The target was a pentatricopeptide repeat-containing protein from oak (Quercus).

Target sequence: MHNSTTQSNTPFLPKGPSVLATNLIKSYSERGLIKEARILFDEMPDRDVVAWTAMIAGALKGCKSMKALSNGTLIHGLAIKHGMKESMYVNNALMDMYATCCVSMDEACMVFHEIDAKNAVSWTTLITGYTHRGDGSGGLRVFRQMLLISS

Starting binder sequence: RRSFFDLFLDDDDDDDSSRRKRRALRQILREFERENRNLRPLSPEARKVYRILKEMDRRSRRRRRRR

Backbone model:
């Protein structure tokens, strides 16, 4: 624990450079401030999986908010290149971005099918992609698939 | 900035769009409840999904117009 005091002058955020930088990278990425997030990422002395995940997932959330599909596709490629395809956090952000930005659910479904160990968050993200589009029939098909794998 | 639930529950200017989203969600919840009533046990993962969707429905019924 880098800080243990209750005073705000020593919170973990200002004195824990890896944790602080990761949180800032996520915040800047979520707001579409990719250049600023990249600068913080390049300045980190120890760039680990947590930092990469924060940057990638935050950037995808920004792409979703701005409906910037082409940026989202580039970030998807970066996630694959840097070995993030096993991260459920990144995969959920990818599905959510594609479900929001694309004309159909095809891309979100492709991401979903590549997940090895699907969990409740994976299923919920896909189902809600369909409900967000008003497509209850599509959501029901996913629901039935989920029930089949439980057998 | 926004949670997953907040994004789904964002108030659209189009009441028809919000109505379609709620109808789709309600349709899926009815199928979950039908499976449970037919004494077909839901897996732990399916129960978690049901709880999440039920909470989304509950939040979507809360009509907030404050900005």
């Amino acid at each position: 624990m880098h800080n243990s005091t209750t005073q705000s002058n020593t919170p973990f955020l200002p004195k824990g450079p890896s944790v602080l930088a990761t949180n800032l990278i996520k915040s800047y990425s979520e707001r579409g401030l990719i250049k600023e997030a990249r600068i913080l990422f390049d300045e980190m002395p120890d760039r680990d999986v947590v930092a990469w995940t924060a940057m990638i997932a935050g950037a995808l959330k920004g792409c979703k908010s701005m409906k910037a599909l082409s940026n989202g596709t580039l970030i998807h490629g970066l996630a694959i290149k840097h070995g993030m395809k096993e991260s459920m956090y990144v995969n959920n952000a990818l599905m959510d971005m594609y479900a929001t930005c694309c004309v159909s659910m095809d891309e979100a479904c492709m991401v979903f099918h590549e997940i090895d160990a699907k969990n409740a968050v994976s299923w919920t993200t896909l189902i809600t992609g369909y409900t967000h589009r008003g497509d209850g029939s599509g959501g029901l098909r996913v629901f039935r698939q989920m029930l089949l794998i439980s057998s | 900035r926004r949670s997953f639930f907040d994004l789904f529950l964002d108030d659209d200017d189009d009441d028809d769009s919000s109505r379609r989203k709620r109808r789709a969600l309600r349709q899926i919840l009815r199928e979950f409840e039908r499976e449970n009533r037919n004494l077909r046990p839901l897996s732990p993962e399916a129960r978690k999904v049901y709880r999440i969707l039920k909470e989304m429905d509950r939040r979507s019924r809360r009509r907030r117009r404050r900005r």

All structures and effects on binding were computed from predictions of the complex, and none was measured.

Step 1 combined F32→L, L42→V and V49→F, and the computed result was strongly negative for binding. In the starting binder, F32 lay against the target's F143 and M146, V49 against its A120 and M146, and L42 grazed its L147. The variant could not be placed with confidence. A phenylalanine may have crowded the space that held V49, but the three effects were inseparable.

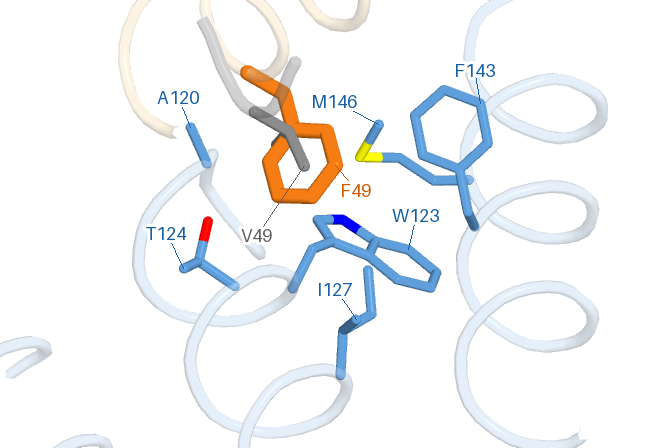
V49→F near the target's A120, I127, F143 and M146, with the old side chain gray, the new one orange and target residues blue. In every panel, a dashed line is a polar contact in that particular model; some don't hold up in repeat predictions, and the text doesn't count them.

In step 2, S43→T with A46→E gave an interface predicted to be worse than that of the current lead, still the starting design. Binder S43 had brushed the target's S150, and A46 its M146 and L147. No reliable pose emerged. Placing a carboxylate beside two nonpolar side chains was a plausible cost, although the threonine may also have contributed.

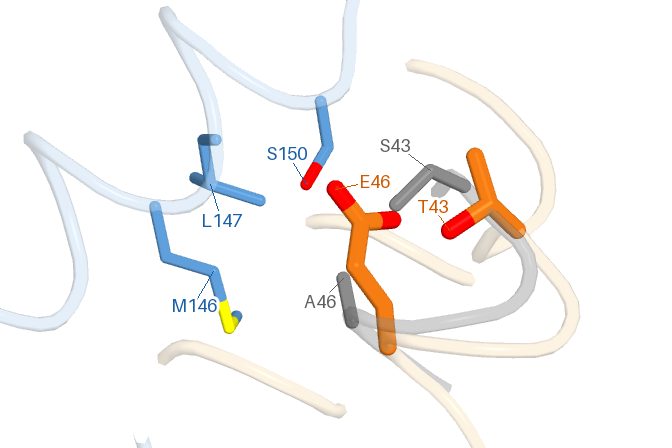
A46→E and S43→T beside the target's M146, L147 and S150.

Step 3 evaluated I28→V, and the prediction was neutral. From the binder's second helix, valine reached the same target residues as isoleucine: I127, G139 and L140. This nonpolar patch apparently tolerated the loss of one carbon, but with no gain the lead was unchanged.

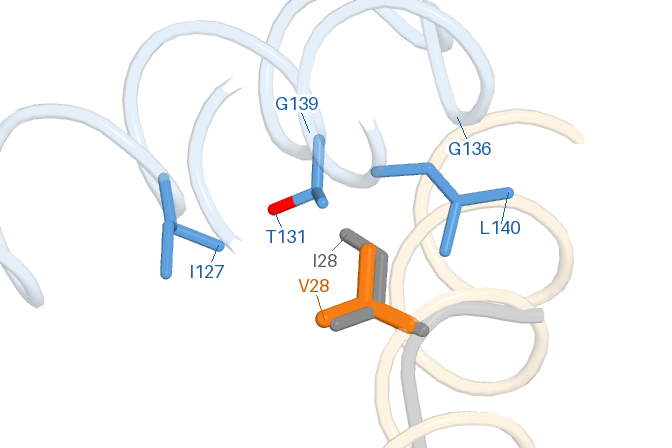
I28→V with the target's I127, G139 and L140.

With A24→H in step 4, predicted affinity fell relative to the current lead. The alanine, also on the second helix, had rested on the target's T131 and G134, whereas the histidine variant had no dependable pose. Glycine lets a neighboring helix come very close, which probably left too little room for an imidazole ring.

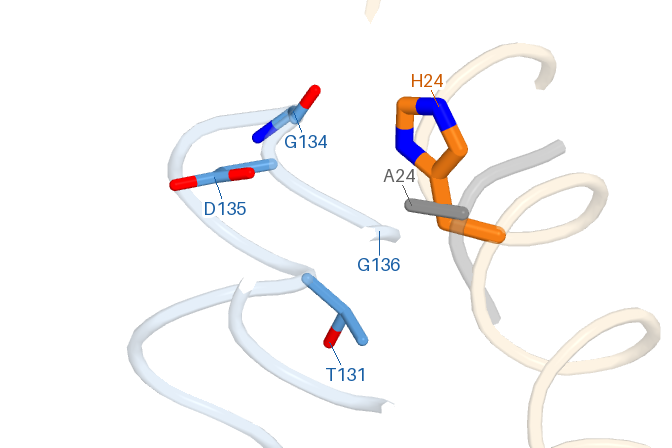
A24→H near the target's T131, G134 and G136.

Step 5 examined K21→N and F32→P, which together greatly diminished modelled binding. Binder K21 had lain against the target's H132, and F32 against its F143 and M146. The new arrangement was uncertain. Proline lacks the amide hydrogen needed within a helix, making it the likelier culprit, though it was not tested alone.

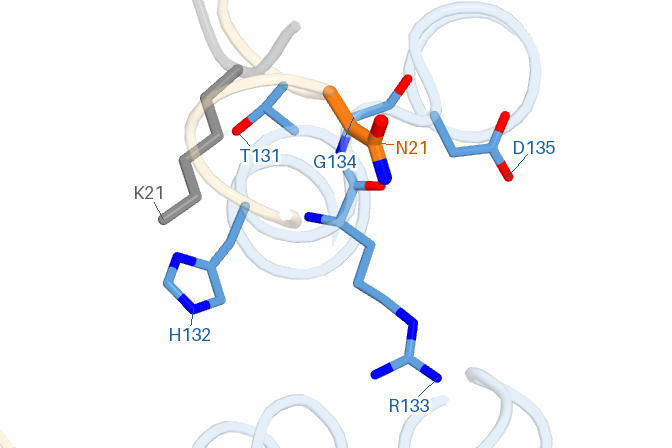
K21→N, laid onto the earlier design's pose, near the target's T131, H132 and R133.

When L7→M was introduced in step 6, predicted binding was essentially unchanged. The leucine, in the binder's first helix, had only skimmed the target's K64 and D96, and methionine found no lasting partner. So marginal a contact seemed to matter little, and the substitution was not kept.

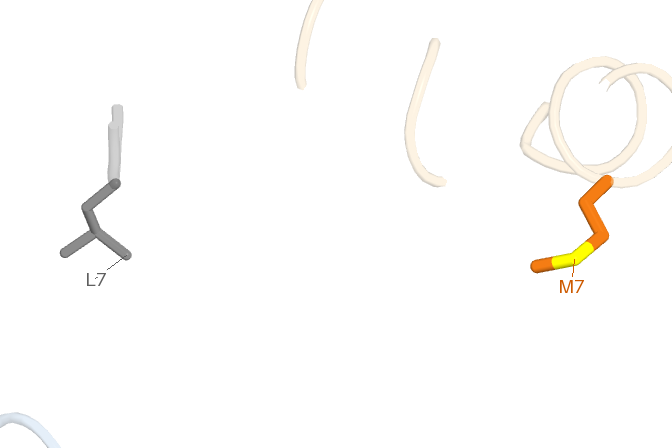
L7→M, with the old binder laid onto the new pose and no target residue close enough to draw.

Step 7 paired F4→Y with F8→Y, and the computed effect on binding was flat. Binder residue 4 left the target's T128 for a glancing contact with its Y89, while residue 8 moved from the target's H132 to T128. Binder L25 also came to rest on target T131. The contacts appeared to have been traded without net benefit, and the starting design remained the lead.

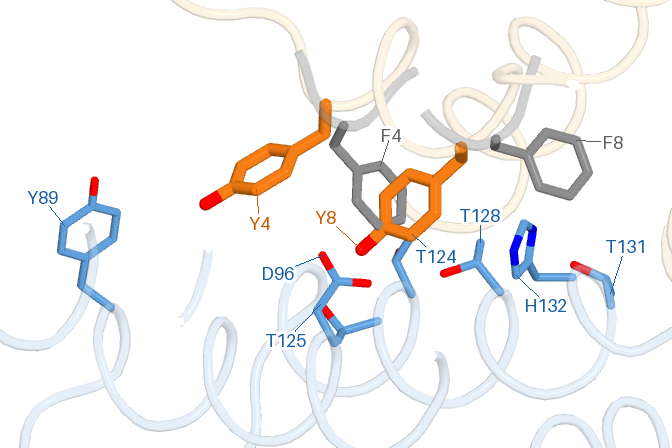
F8→Y and F4→Y among the target's Y89, T128 and H132.

The interface after A24→G, in step 8, was predicted to be about equal to that of the current lead. Without the methyl group, the binder lost its contact here with the target's G134 and only brushed T131, while binder M56 gained a contact with target T124. Beside the histidine result, this suggested that the site accepted less bulk more readily than more. Alanine was retained.

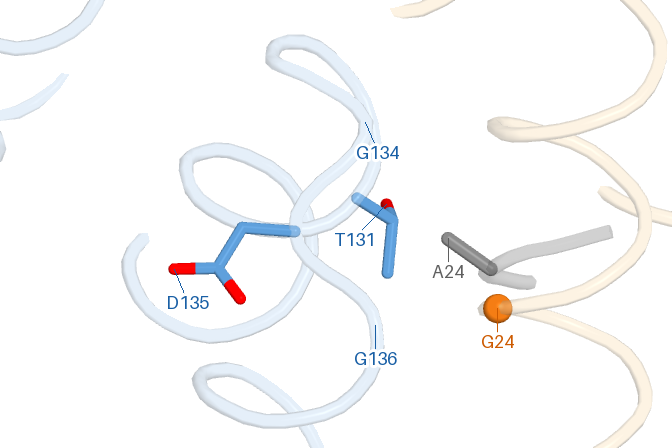
A24→G facing the target's T131 and G134.

Step 9 evaluated L7→G, F32→I and R64→L, and the prediction was favorable, so all three entered the current lead. I32 kept the contact with the target's F143 but not M146. Binder G7 grazed the target's K64 and H132, and binder residue 64 had no stable contact before or after. Elsewhere, binder F4 reached target V121, Q27 formed a hydrogen bond to target S137, and I28 gained the target's G136 while losing I127. Binder E31 and E35 both left target F143. The binder seemed to have settled differently, an effect attributable to no single substitution.

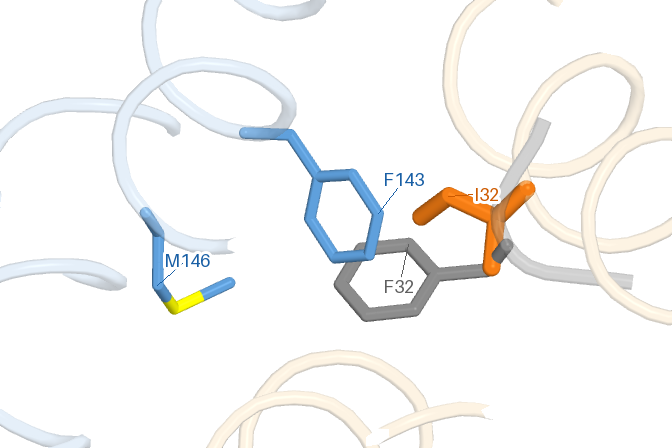
F32→I beside the target's F143 and M146.

With E31→Q and L53→I in step 10, predicted affinity dropped below that of the new lead. Glutamine still lay on the target's L140 but, being uncharged, lost the glutamate's salt bridge to target R144. In the binder's third helix, I53 only grazed the target's I127, against which leucine had fitted, and binder F4 lost target V121. Either the missing charge or isoleucine's earlier branching could have been responsible.

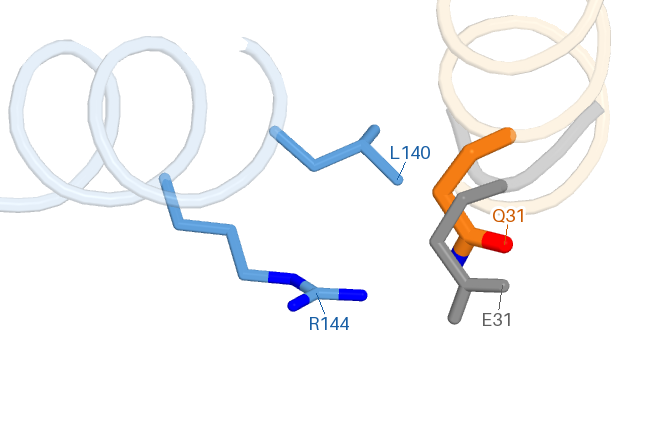
E31→Q with the target's L140 and R144.

Step 11 examined I52→W, which left modelled binding about where it had been. Both side chains leaned from the third helix onto the target's T124. There was evidently room for an indole, but it found no additional partner, and isoleucine stayed.

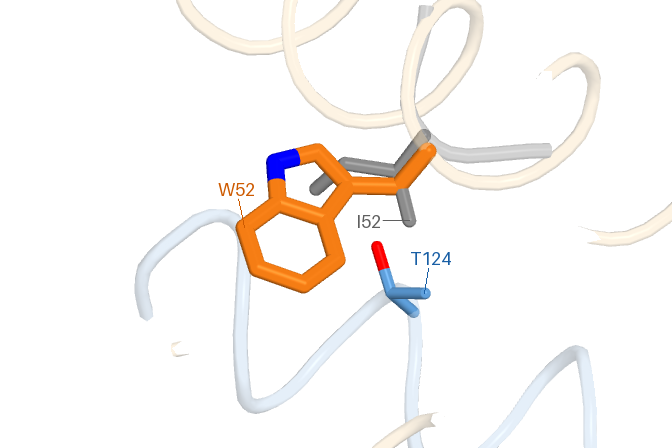
I52→W against the target's T124.

When M56→R was introduced in step 12, predicted binding weakened. Methionine had covered the target's T128, whereas arginine formed a hydrogen bond to its H132. Binder F4 lost the target's V121, T124 and T125, although F5 picked up V121 and F8 reached target D96. The new polar contact apparently did not repay the lost packing.

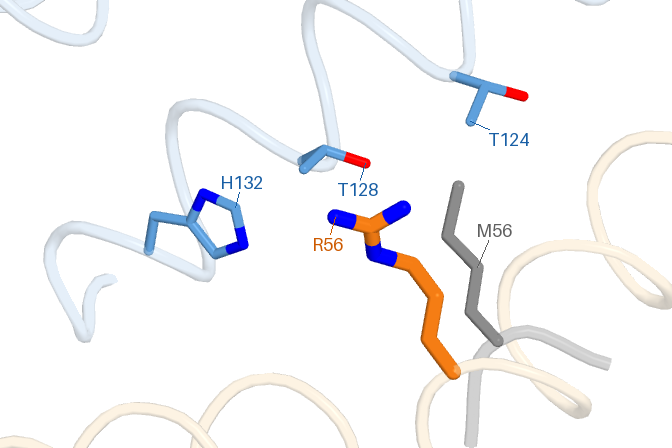
M56→R near the target's T124, T128 and H132.

Step 13 combined I32→S, A46→F and K48→L, and the computed result was strongly negative. In the current lead, I32 and A46 both touched the target's F143, and K48 lay on its A120. The variant had no trustworthy pose. Serine may have stripped nonpolar cover from F143, or the new ring at 46 may have crowded it; the part played by leucine was equally unresolved.

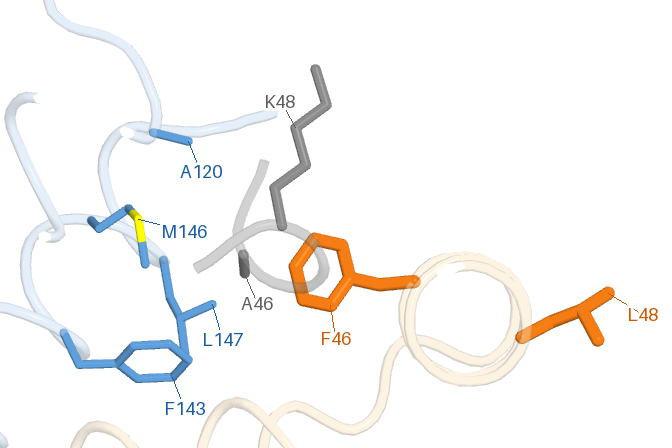
A46→F and K48→L, laid onto the earlier design's pose, near the target's A120, F143 and M146.

In step 14, R1→K, F4→Y and L25→I gave an interface predicted to be worse than the lead's. Binder F4 had rested on the target's V121, T124 and T125, L25 on its T131, and R1 had been near the like-charged target K26. The variant's placement was uncertain. Since F4→Y had also appeared in the neutral step 7, albeit in a different background, the tyrosine could not simply be blamed.

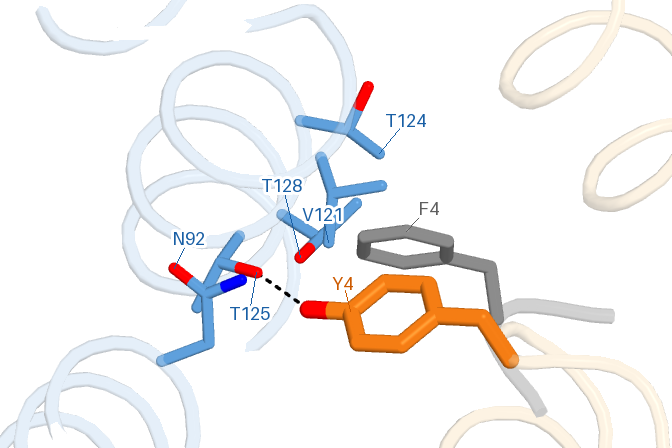
F4→Y beside the target's V121, T124 and T125.

Step 15 evaluated S3→F, and the prediction was favorable, making this variant the current lead. Neither side chain held a steady contact with the target, but the neighbors in the binder's N-terminal loop shifted. F4 gained the target's Y89 and gave up T124 and T125, F5 took over T124, and R2 approached the like-charged target K61. Any benefit was presumably indirect, and the contacts did not clearly explain it.

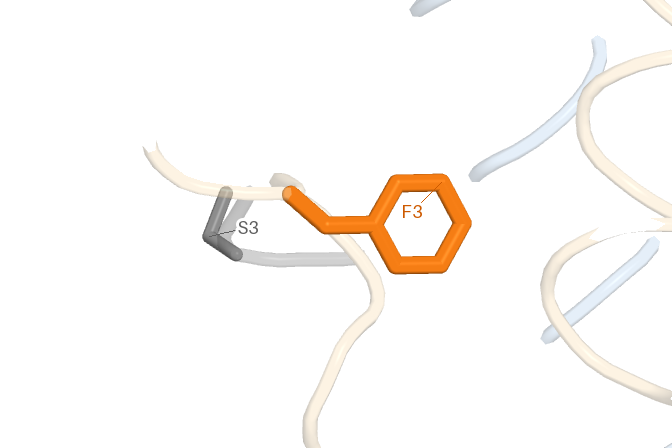
S3→F, with the old binder laid onto the new pose and no target residue close enough to draw.

With I32→W and R40→K in step 16, predicted affinity was lowered. Tryptophan reached the target's M146 as well as F143, and binder R20 gained target G134, but binder A46 lost its contact with F143. Binder residue 40 stayed clear of the target in both forms. The indole may have disturbed the fit around F143, though its effect was not isolated.

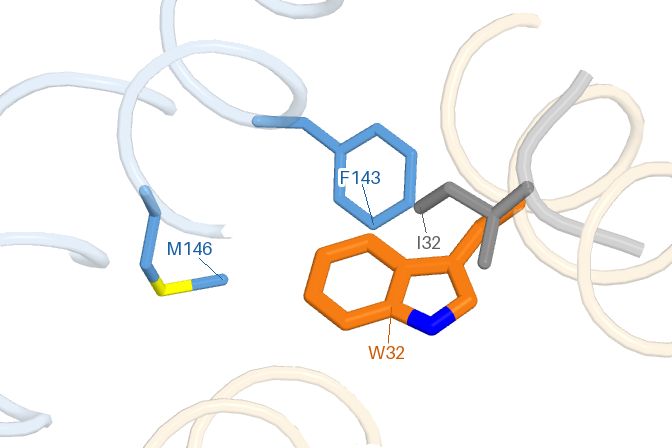
I32→W with the target's F143 and M146.

Step 17 examined A24→D, which greatly diminished modelled binding. Aspartate kept the contact with the target's T131 but exchanged G134 for G136. Binder Q27 and I28 both lost target G136, and A46 lost target F143; new contacts from binder F8 to target T128 and from E35 to target L147 did not compensate. As with histidine, the larger side chain probably fitted poorly, with the added cost of a confined charge near the target's D135.

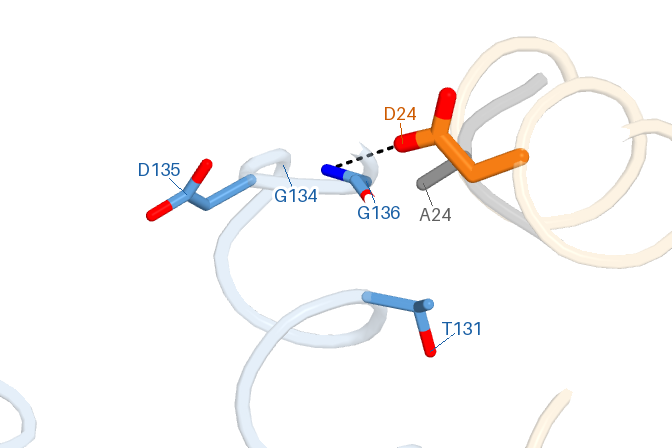
A24→D near the target's T131, G134, D135 and G136.

When F8→W and S18→L were introduced in step 18, predicted binding improved, and both were kept. F8 had lain on the target's T131, whereas W8 formed a hydrogen bond to that residue and rested on target H132. An indole supplies both a broad face and an NH donor, which plausibly suited this pair. Binder residue 18 had no steady contact in either form, but an indirect contribution remained possible. Binder D11 also gained a salt bridge to target K64, K21 reached target T131, and R2 moved away from target K61.

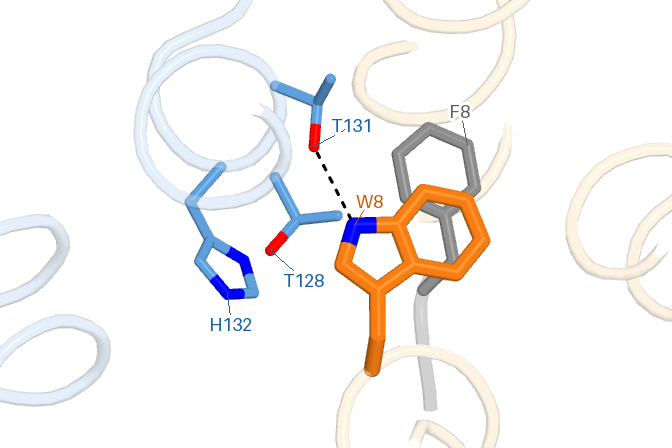
F8→W with the target's T128, T131 and H132.

That variant was the best overall. It carried S3→F, L7→G, F8→W, S18→L, F32→I and R64→L, and was predicted to bind far better than the starting design, with a confidently modelled interface.

Final binder sequence: RRFFFDGWLDDDDDDDSLRRKRRALRQILREIERENRNLRPLSPEARKVYRILKEMDRRSRRRLRRR

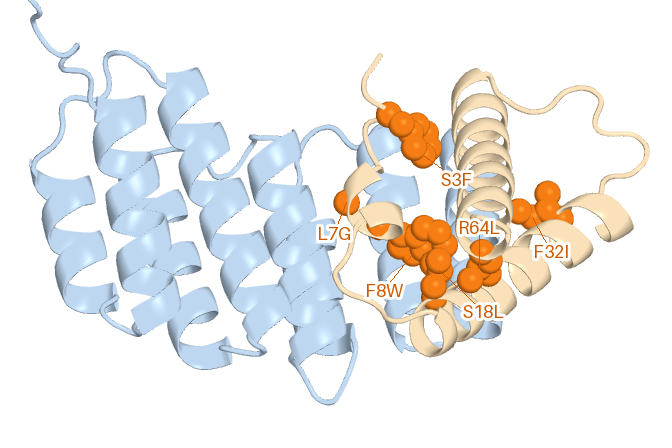
The whole final complex, with the target pale blue, the binder pale orange and the side chains that differ from the start as orange spheres.

The predictions favored a binder that covered the target's helical surface with closely fitted, mostly nonpolar side chains. In the final design, binder F4 and F5 spanned the target's Y89, V121, T124 and T125, and W8 met its T131 and H132. Binder I28 lay on target G136, G139 and L140, while I32, A46 and V49 surrounded target F143. Binder I52, L53 and M56 covered target T124, I127 and T128, respectively. Valine was tolerated at 28 and tryptophan at 52. Polar contacts complemented this packing, including binder Q27 to target S137 and salt bridges from binder D11 and E35 to target K64 and R144.

The clearest preference was for a small, uncharged residue, alanine or glycine, at binder position 24, opposite the target's T131 and G134. The predictions disfavored histidine and especially aspartate there, and arginine in place of M56. Less certainly, because the substitutions came in groups, they argued against enlarging A46 or V49, against changing E31 and L53 together, and against leucine, proline, serine or tryptophan at 32, where isoleucine belonged to the best design.